User: The target is a Toprim domain-containing protein from Herelleviridae.

Target sequence: MVSVFIVEGWNDDKQLKFTYPDKLETIVTNGTKWHWKIRDKIQAKLDEGKQVYILTDPDAPGQAIADWLKSFFPELVQIDVPKEKACCMTGKRMKYGVEYMSRKDIRDMIGHLID

Starting nanobody, numbered sequentially: QVQLQESGGGLVQAGGSLRLSCAASGRTSSLLAMAWFRQTPGKEREFVAAIRLSTGVTLYADSVKGRLTISRGNAKNTVSLQMNVLKPDDTAVYYCAADERGGREWPDYWGQGTQVTVSS

In silico complex, binder last:
């Protein structure tokens, strides 16, 4: 069974699947809009016997999402995203996310969870 | 069943503050979370904030972070929304919502809504 990773945006999903084509699944929280539906999706994957990991952005909003999800699913493991490898300067602000990680850094982070 | 009653809405000047409250009654022991949504005419209801009743863990929409604060009230099964530095864009009907199942697209229970109007 493939591992399932909870990410915040579709660009995170794209970067993960670029690194591991056909080797993982994602559940996308779609950032800040809505989190009720995500709980149903998480439960469905758990019911299938899949391993589900939290891989939200290494910033305060991402941690809030992780804490929210763990309040319903305390068994979920949160992956420690290396902040210094998951960042990008966009104009005036430093932004964080898996979408900014190199494929090598993604493999270093989650390669042991694939297969 | 669960009934939700909002209070505290009204008219406020831009830059002002307002505190909304919501009390849940009925068969409330199964409630997991309570939340606030808002709606302007012609748009879908928009998530504002949620709180996990057992733990106090909160979640906010990006559009309101830092200005709006959800908290558990002093009475059981009561939540509040402290609204600071209000802008005309915050004008909406605010709905209290509650969820006992988790994983549904929309919360299980809804209040009638309370109007918040922010004048410029």
């Amino acid at each position: 069974m493939v591992s399932v990773f909870i990410v915040e945006g579709w660009n995170d999903d794209k970067q993960l699947k670029f690194t591991y084509p056909d080797k993982l699944e994602t559940i996308v929280t779609n950032g800040t809009k809505w989190h009720w539906k995500i709980r149903d999706k998480i439960q469905a994957k758990l019911d299938e016997g899949k391993q589900v990991y939290i891989l939200t952005d290494p910033d305060a909003p991402g941690q809030a999402i992780a804490d929210w999800l763990k309040s319903f699913f305390p068994e979920l493991v949160q992956i420690d995203v290396p902040k210094e490898k998951a960042c990008c300067m966009t104009g005036k602000r430093m932004k964080y996310g898996v979408e900014y990680m190199s494929r090598k850094d993604i493999r270093d982070m989650i390669g042991h969870l694939i297969d | 069943q669960v009934q939700l009653q909002e209070s505290g809405g009204g008219l406020v000047q831009a830059g002002g503050s307002l505190r909304l409250s919501c009390a849940a009654s009925g068969r409330t022991s199964s409630l997991l979370a309570m939340a606030w949504f808002r709606q302007t005419p012609g748009k879908e209801r928009e998530f504002v904030a949620a709180i996990r009743l057992s733990t106090g863990v909160t979640l906010y929409a990006d559009s309101v972070k830092g200005r709006l604060t959800i908290s558990r009230g002093n009475a059981k099964n009561t939540v509040s929304l402290q609204m600071n530095v209000l802008k005309p864009d915050d004008t909406a009907v605010y709905y209290c919502a509650a969820d006992e199942r988790g994983g549904r697209e929309w919360p299980d229970y809804w209040g009638q809504g309370t109007q918040v109007t922010v004048s410029s």

Every structure and outcome here reflects a model's prediction, with nothing measured in a lab.

Does the binder edit D99W sacrifice binding strength?

Reply: Yes, predicted strength falls sharply. In the binder's CDR3, D99 hydrogen-bonds to and rests against target W36, and forms a salt bridge with target R39. Tryptophan is bulky and cannot supply that charge. The candidate has no reliable modelled placement, so its new contacts are unknown.

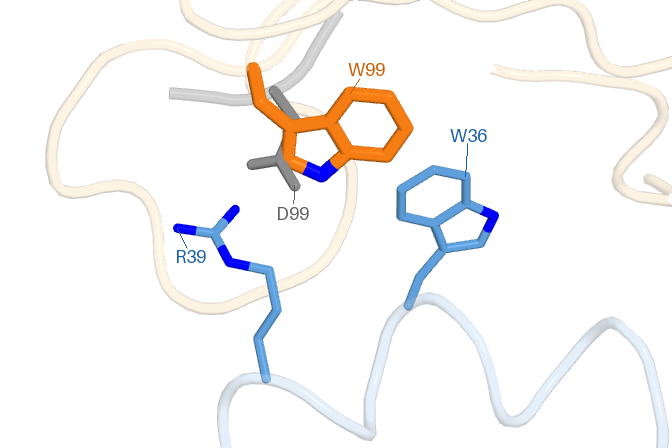
D99W near target W36 and R39, with the old side chain gray, the new one orange and target residues blue. Dashes in these pictures mark polar contacts in a single prediction; the discussion ignores those that don't recur across predictions.

User: What happens to binding when the binder carries D99T?

Reply: Binding is predicted to deteriorate. Threonine is compact and can hydrogen-bond, but has no charge to pair with target R39. That may explain the loss, although this candidate's position on the target is also uncertain.

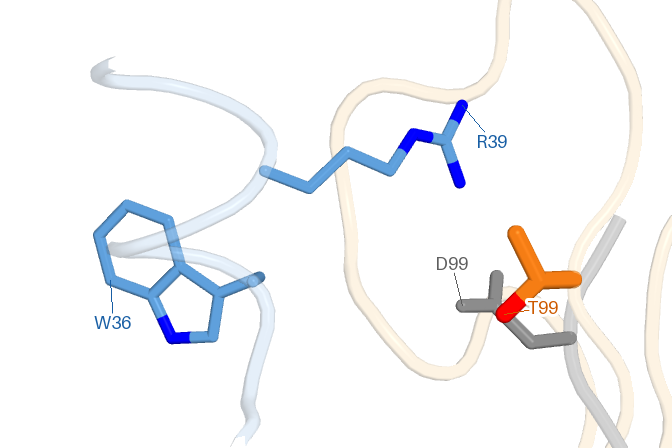
D99T with target W36 and R39.

User: Can you tell me whether D99N damages the interface?

Reply: Yes, predicted binding suffers badly. Asparagine keeps nearly the shape of aspartate while dropping its charge. No dependable complex emerges, but so close a substitution suggests that the salt bridge to target R39 matters.

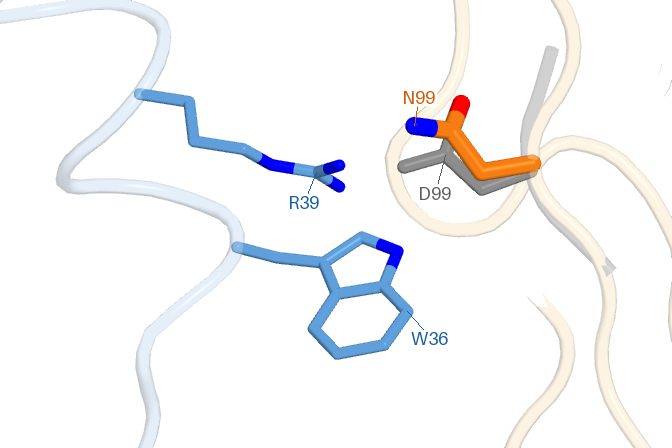
D99N laid onto the earlier design's pose, with target W36 and R39.

User: Does L59M cost binding strength?

Reply: Yes, a great deal in the prediction. The binder's L59, in CDR2, nestles against A64, I65 and W68 on a target helix. Methionine is also hydrophobic, but longer and unbranched, so leucine's shape may matter. The new arrangement is too uncertain to confirm this.

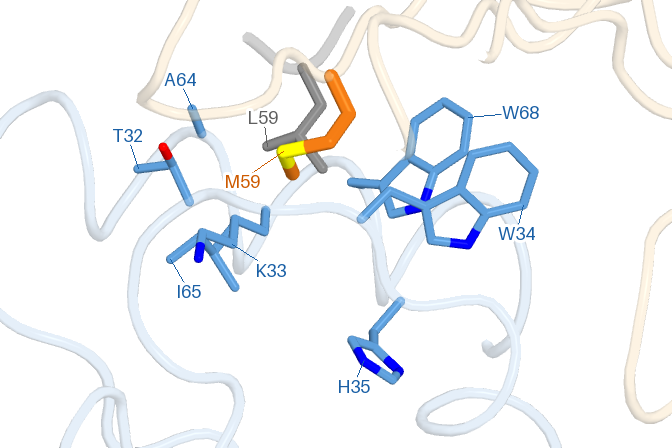
L59M with target residues including A64, I65 and W68.

User: How does binding respond to D99A?

Reply: Predicted binding deteriorates steeply. Alanine can make neither the salt bridge to target R39 nor a side-chain hydrogen bond to W36, and the model finds no convincing placement.

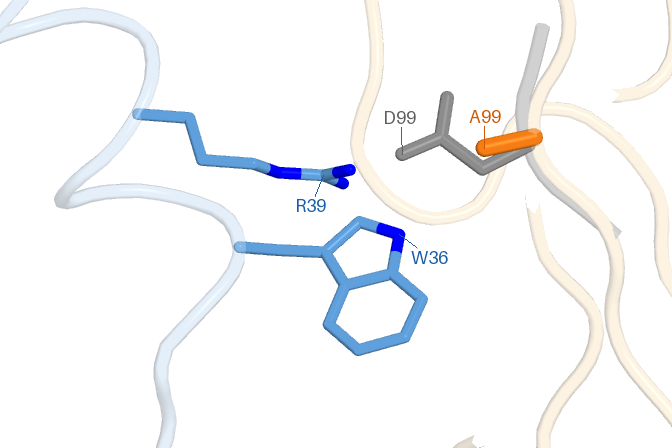
D99A laid onto the earlier design's pose, with target W36 and R39.

User: Would E105Y harm the interface?

Reply: Yes, binding is expected to suffer greatly. The binder's E105, in CDR3, only grazes target W34, W36 and K37, and the tyrosine candidate has no trustworthy pose. Losing a negative charge near K37 could contribute, but such faint contacts don't explain the size of the drop.

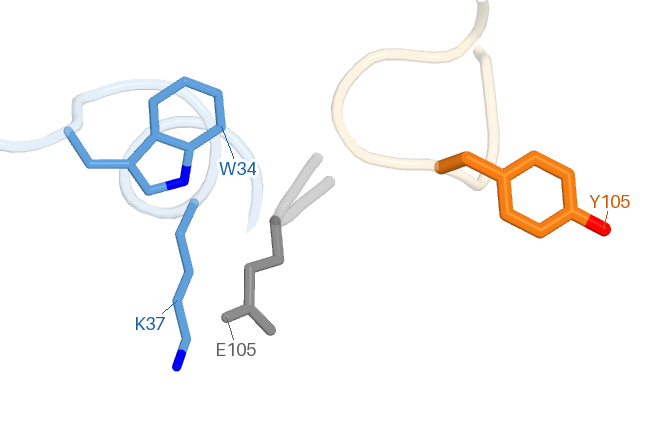
E105Y laid onto the earlier design's pose, with target W34 and K37.

User: Is strength sacrificed with A50P?

Reply: Yes, the predicted loss is large. The binder's A50, in CDR2, lies against target W68. Proline adds a ring and removes a backbone hydrogen-bond donor, which could distort this surface, though where the candidate sits is unresolved.

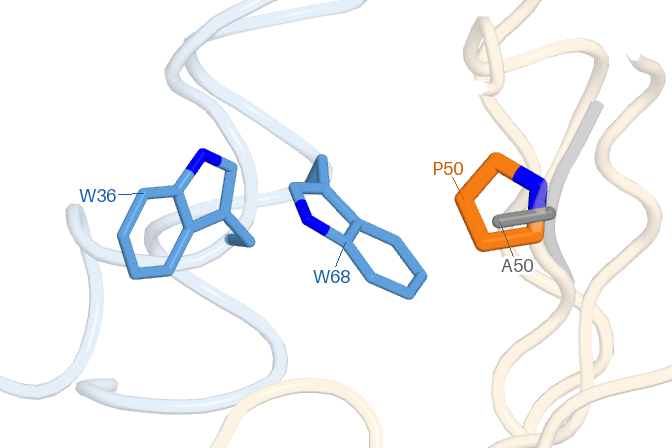
A50P with target W36 and W68.

User: What does L59T do to binding?

Reply: Modelled binding becomes much weaker. Threonine is shorter and more polar than leucine, so it plausibly covers target A64, I65 and W68 less well. There is no reliable pose to check that against.

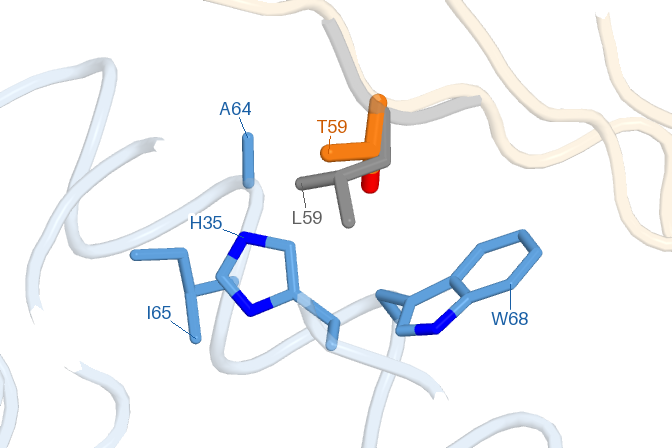
L59T laid onto the earlier design's pose, with target H35, A64, I65 and W68.

User: Can you say whether G102Q damages the interface?

Reply: No, predicted binding holds about level. The binder's G102, in CDR3, just brushes target R39, and glutamine finds no lasting partner. Binder framework residues F37 and F47 lose contact with target W34, apparently at little net cost. The starting sequence remains the working design.

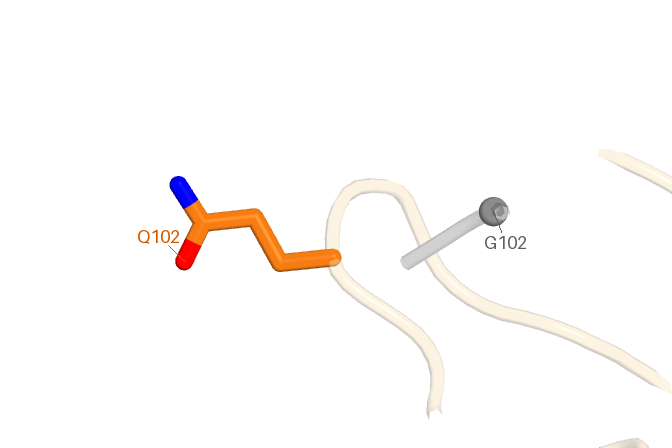
G102Q with the old binder laid onto the new pose and no target residue close enough to draw.

User: Does A33P give up binding strength?

Reply: Yes, predicted strength drops heavily. The binder's A33, in CDR1, sits against target W68. Proline may crowd that ring or bend the binder's backbone, but the modelled complex is too doubtful to say.

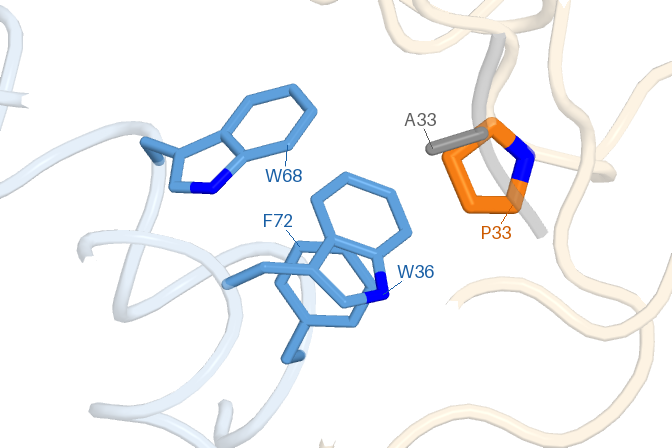
A33P with target W36, W68 and F72.

User: What happens to binding with W106R?

Reply: Binding is predicted to improve. The binder's W106, in CDR3, only skims target W34 and W36, and arginine keeps just a faint touch on W36. A charged side chain may suit this marginal position better than a large aromatic one, but the contacts don't explain the gain. This candidate becomes the working design.

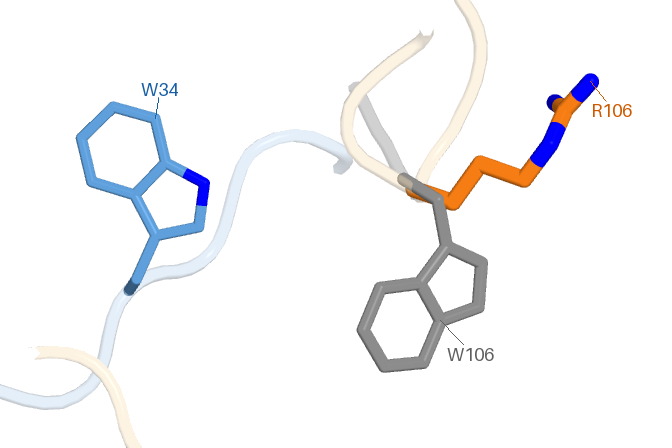
W106R with target W34.

User: Would adding R52N hurt the interface?

Reply: No, it benefits predicted binding. The binder's R52, in CDR2, hydrogen-bonds to the backbone of target S71 and leans on S71 and F72. Asparagine keeps all of this and adds a hydrogen bond to the serine's side chain, while binder A33 gains contact with F72. The short amide seems better matched to this end of the helix. R52N joins W106R in the working design.

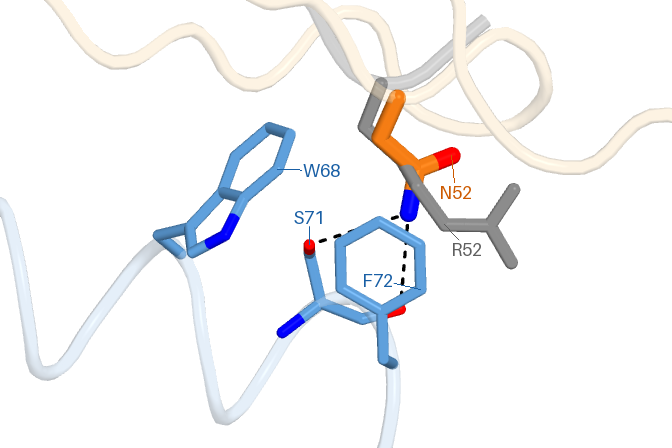
R52N with target W68, S71 and F72.

User: Does P107D sacrifice strength?

Reply: No, predicted strength improves. In the working design, the binder's P107 in CDR3 is only lightly touching target W36, and aspartate makes no persistent target contact. Elsewhere, binder A33 picks up contact with target W68. Removing proline's constraint may let the loop settle differently, so the benefit could be indirect. The working design now carries P107D too.

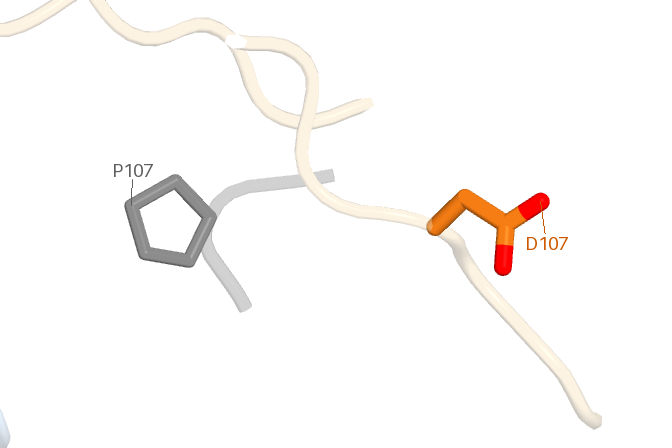
P107D with the old binder laid onto the new pose and no target residue close enough to draw.

User: How does binding fare with L59R on that design?

Reply: It deteriorates severely in the prediction. The binder's L59 now touches target H35 as well as A64, I65 and W68. Arginine keeps H35 and W68 but loses A64 and I65, suggesting that a long, charged side chain fits this hydrophobic patch poorly.

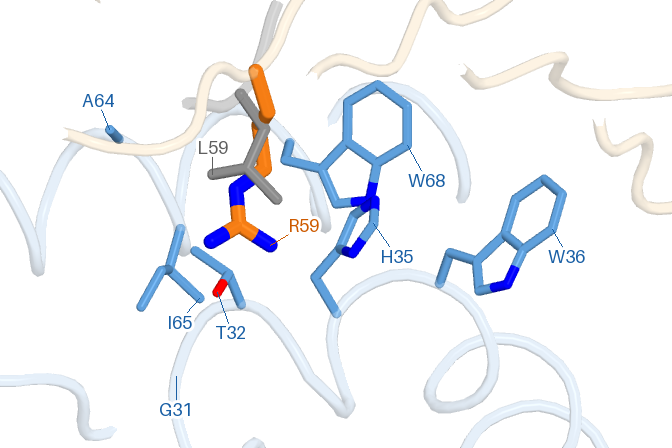
L59R with target residues including H35, A64, I65 and W68.

User: Can you tell me whether L59W damages the interface?

Reply: Yes, modelled binding suffers greatly. Tryptophan retains leucine's contacts with target H35, I65 and W68 but loses A64. As with methionine, being hydrophobic is apparently not enough without the matching shape.

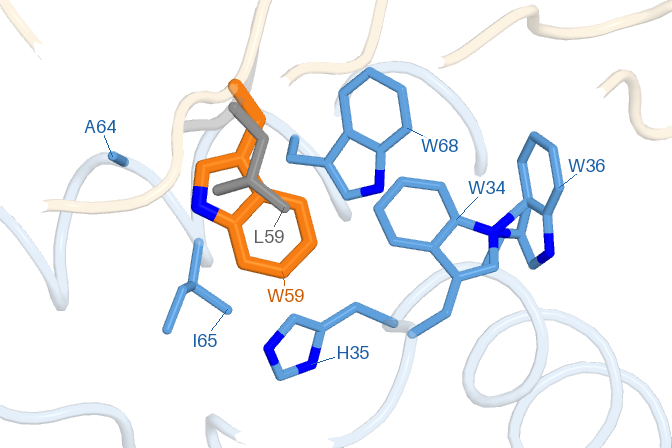
L59W with target residues including H35, A64, I65 and W68.

User: Does D99I cost strength?

Reply: Yes, the computed loss is large. Isoleucine lies against target R39 and F72, giving up aspartate's salt bridge and its contact with W36. Binder L32 gains contact with target F72, binder V57 with target D67, and binder D62 hydrogen-bonds to target T32, while binder N52 loses F72. The added contacts seemingly cannot replace the charge pair.

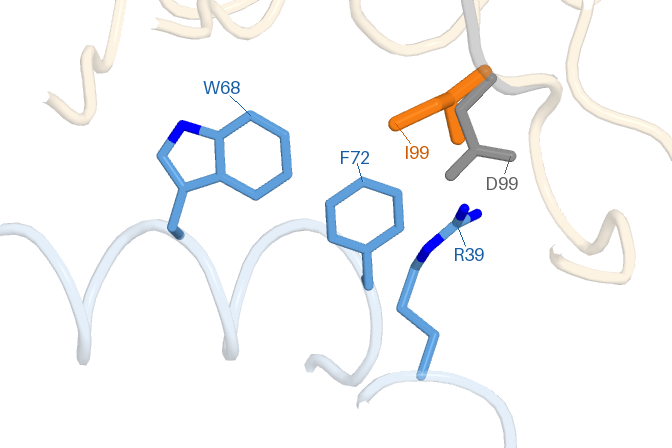
D99I with the old binder laid onto the new pose, showing target R39, W68 and F72.

User: What happens to binding when the binder carries L59Y?

Reply: Predicted binding deteriorates. Tyrosine keeps leucine's contacts with target A64, I65 and W68 but loses H35. Its flat ring probably fits the site less completely, and the working design keeps leucine.

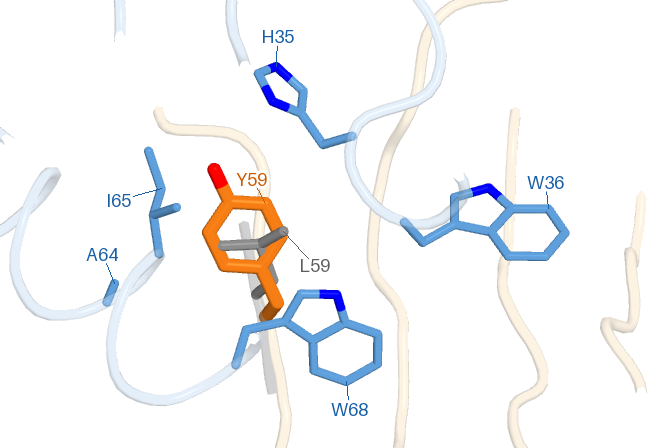
L59Y with target residues including H35, A64, I65 and W68.

User: Which design is best overall?

Reply: The one carrying R52N, W106R and P107D. It is predicted to bind far better than the start, with a confidently modelled interface.

Its sequence is: QVQLQESGGGLVQAGGSLRLSCAASGRTSSLLAMAWFRQTPGKEREFVAAINLSTGVTLYADSVKGRLTISRGNAKNTVSLQMNVLKPDDTAVYYCAADERGGRERDDYWGQGTQVTVSS

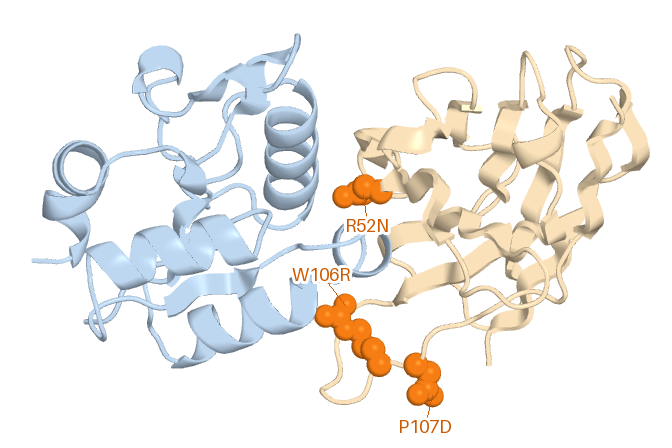
The whole final complex, with the target pale blue, the binder pale orange and the changed side chains as orange spheres.

User: What does this target want from a binder?

Reply: The predictions favor hydrophobic cover for target W36 and W68. In the final design, binder A33 and A50 touch both rings, A35, F37 and F47 meet W36, and V57 meets W68. Leucine is preferred at binder position 59, against target H35, A64, I65 and W68, where every replacement tried does worse.

Around this core, they favor aspartate at binder position 99 to pair with target R39, and asparagine at 52 to hydrogen-bond with target S71. Binder E44 and D108 also form salt bridges with target K33 and K37, respectively, though no edit tests them. Arginine at binder position 106 and aspartate at 107 help despite little direct contact.

The changes the predictions argue against are removing the charge at binder position 99, reshaping L59, putting proline at 33 or 50, and swapping E105 for tyrosine.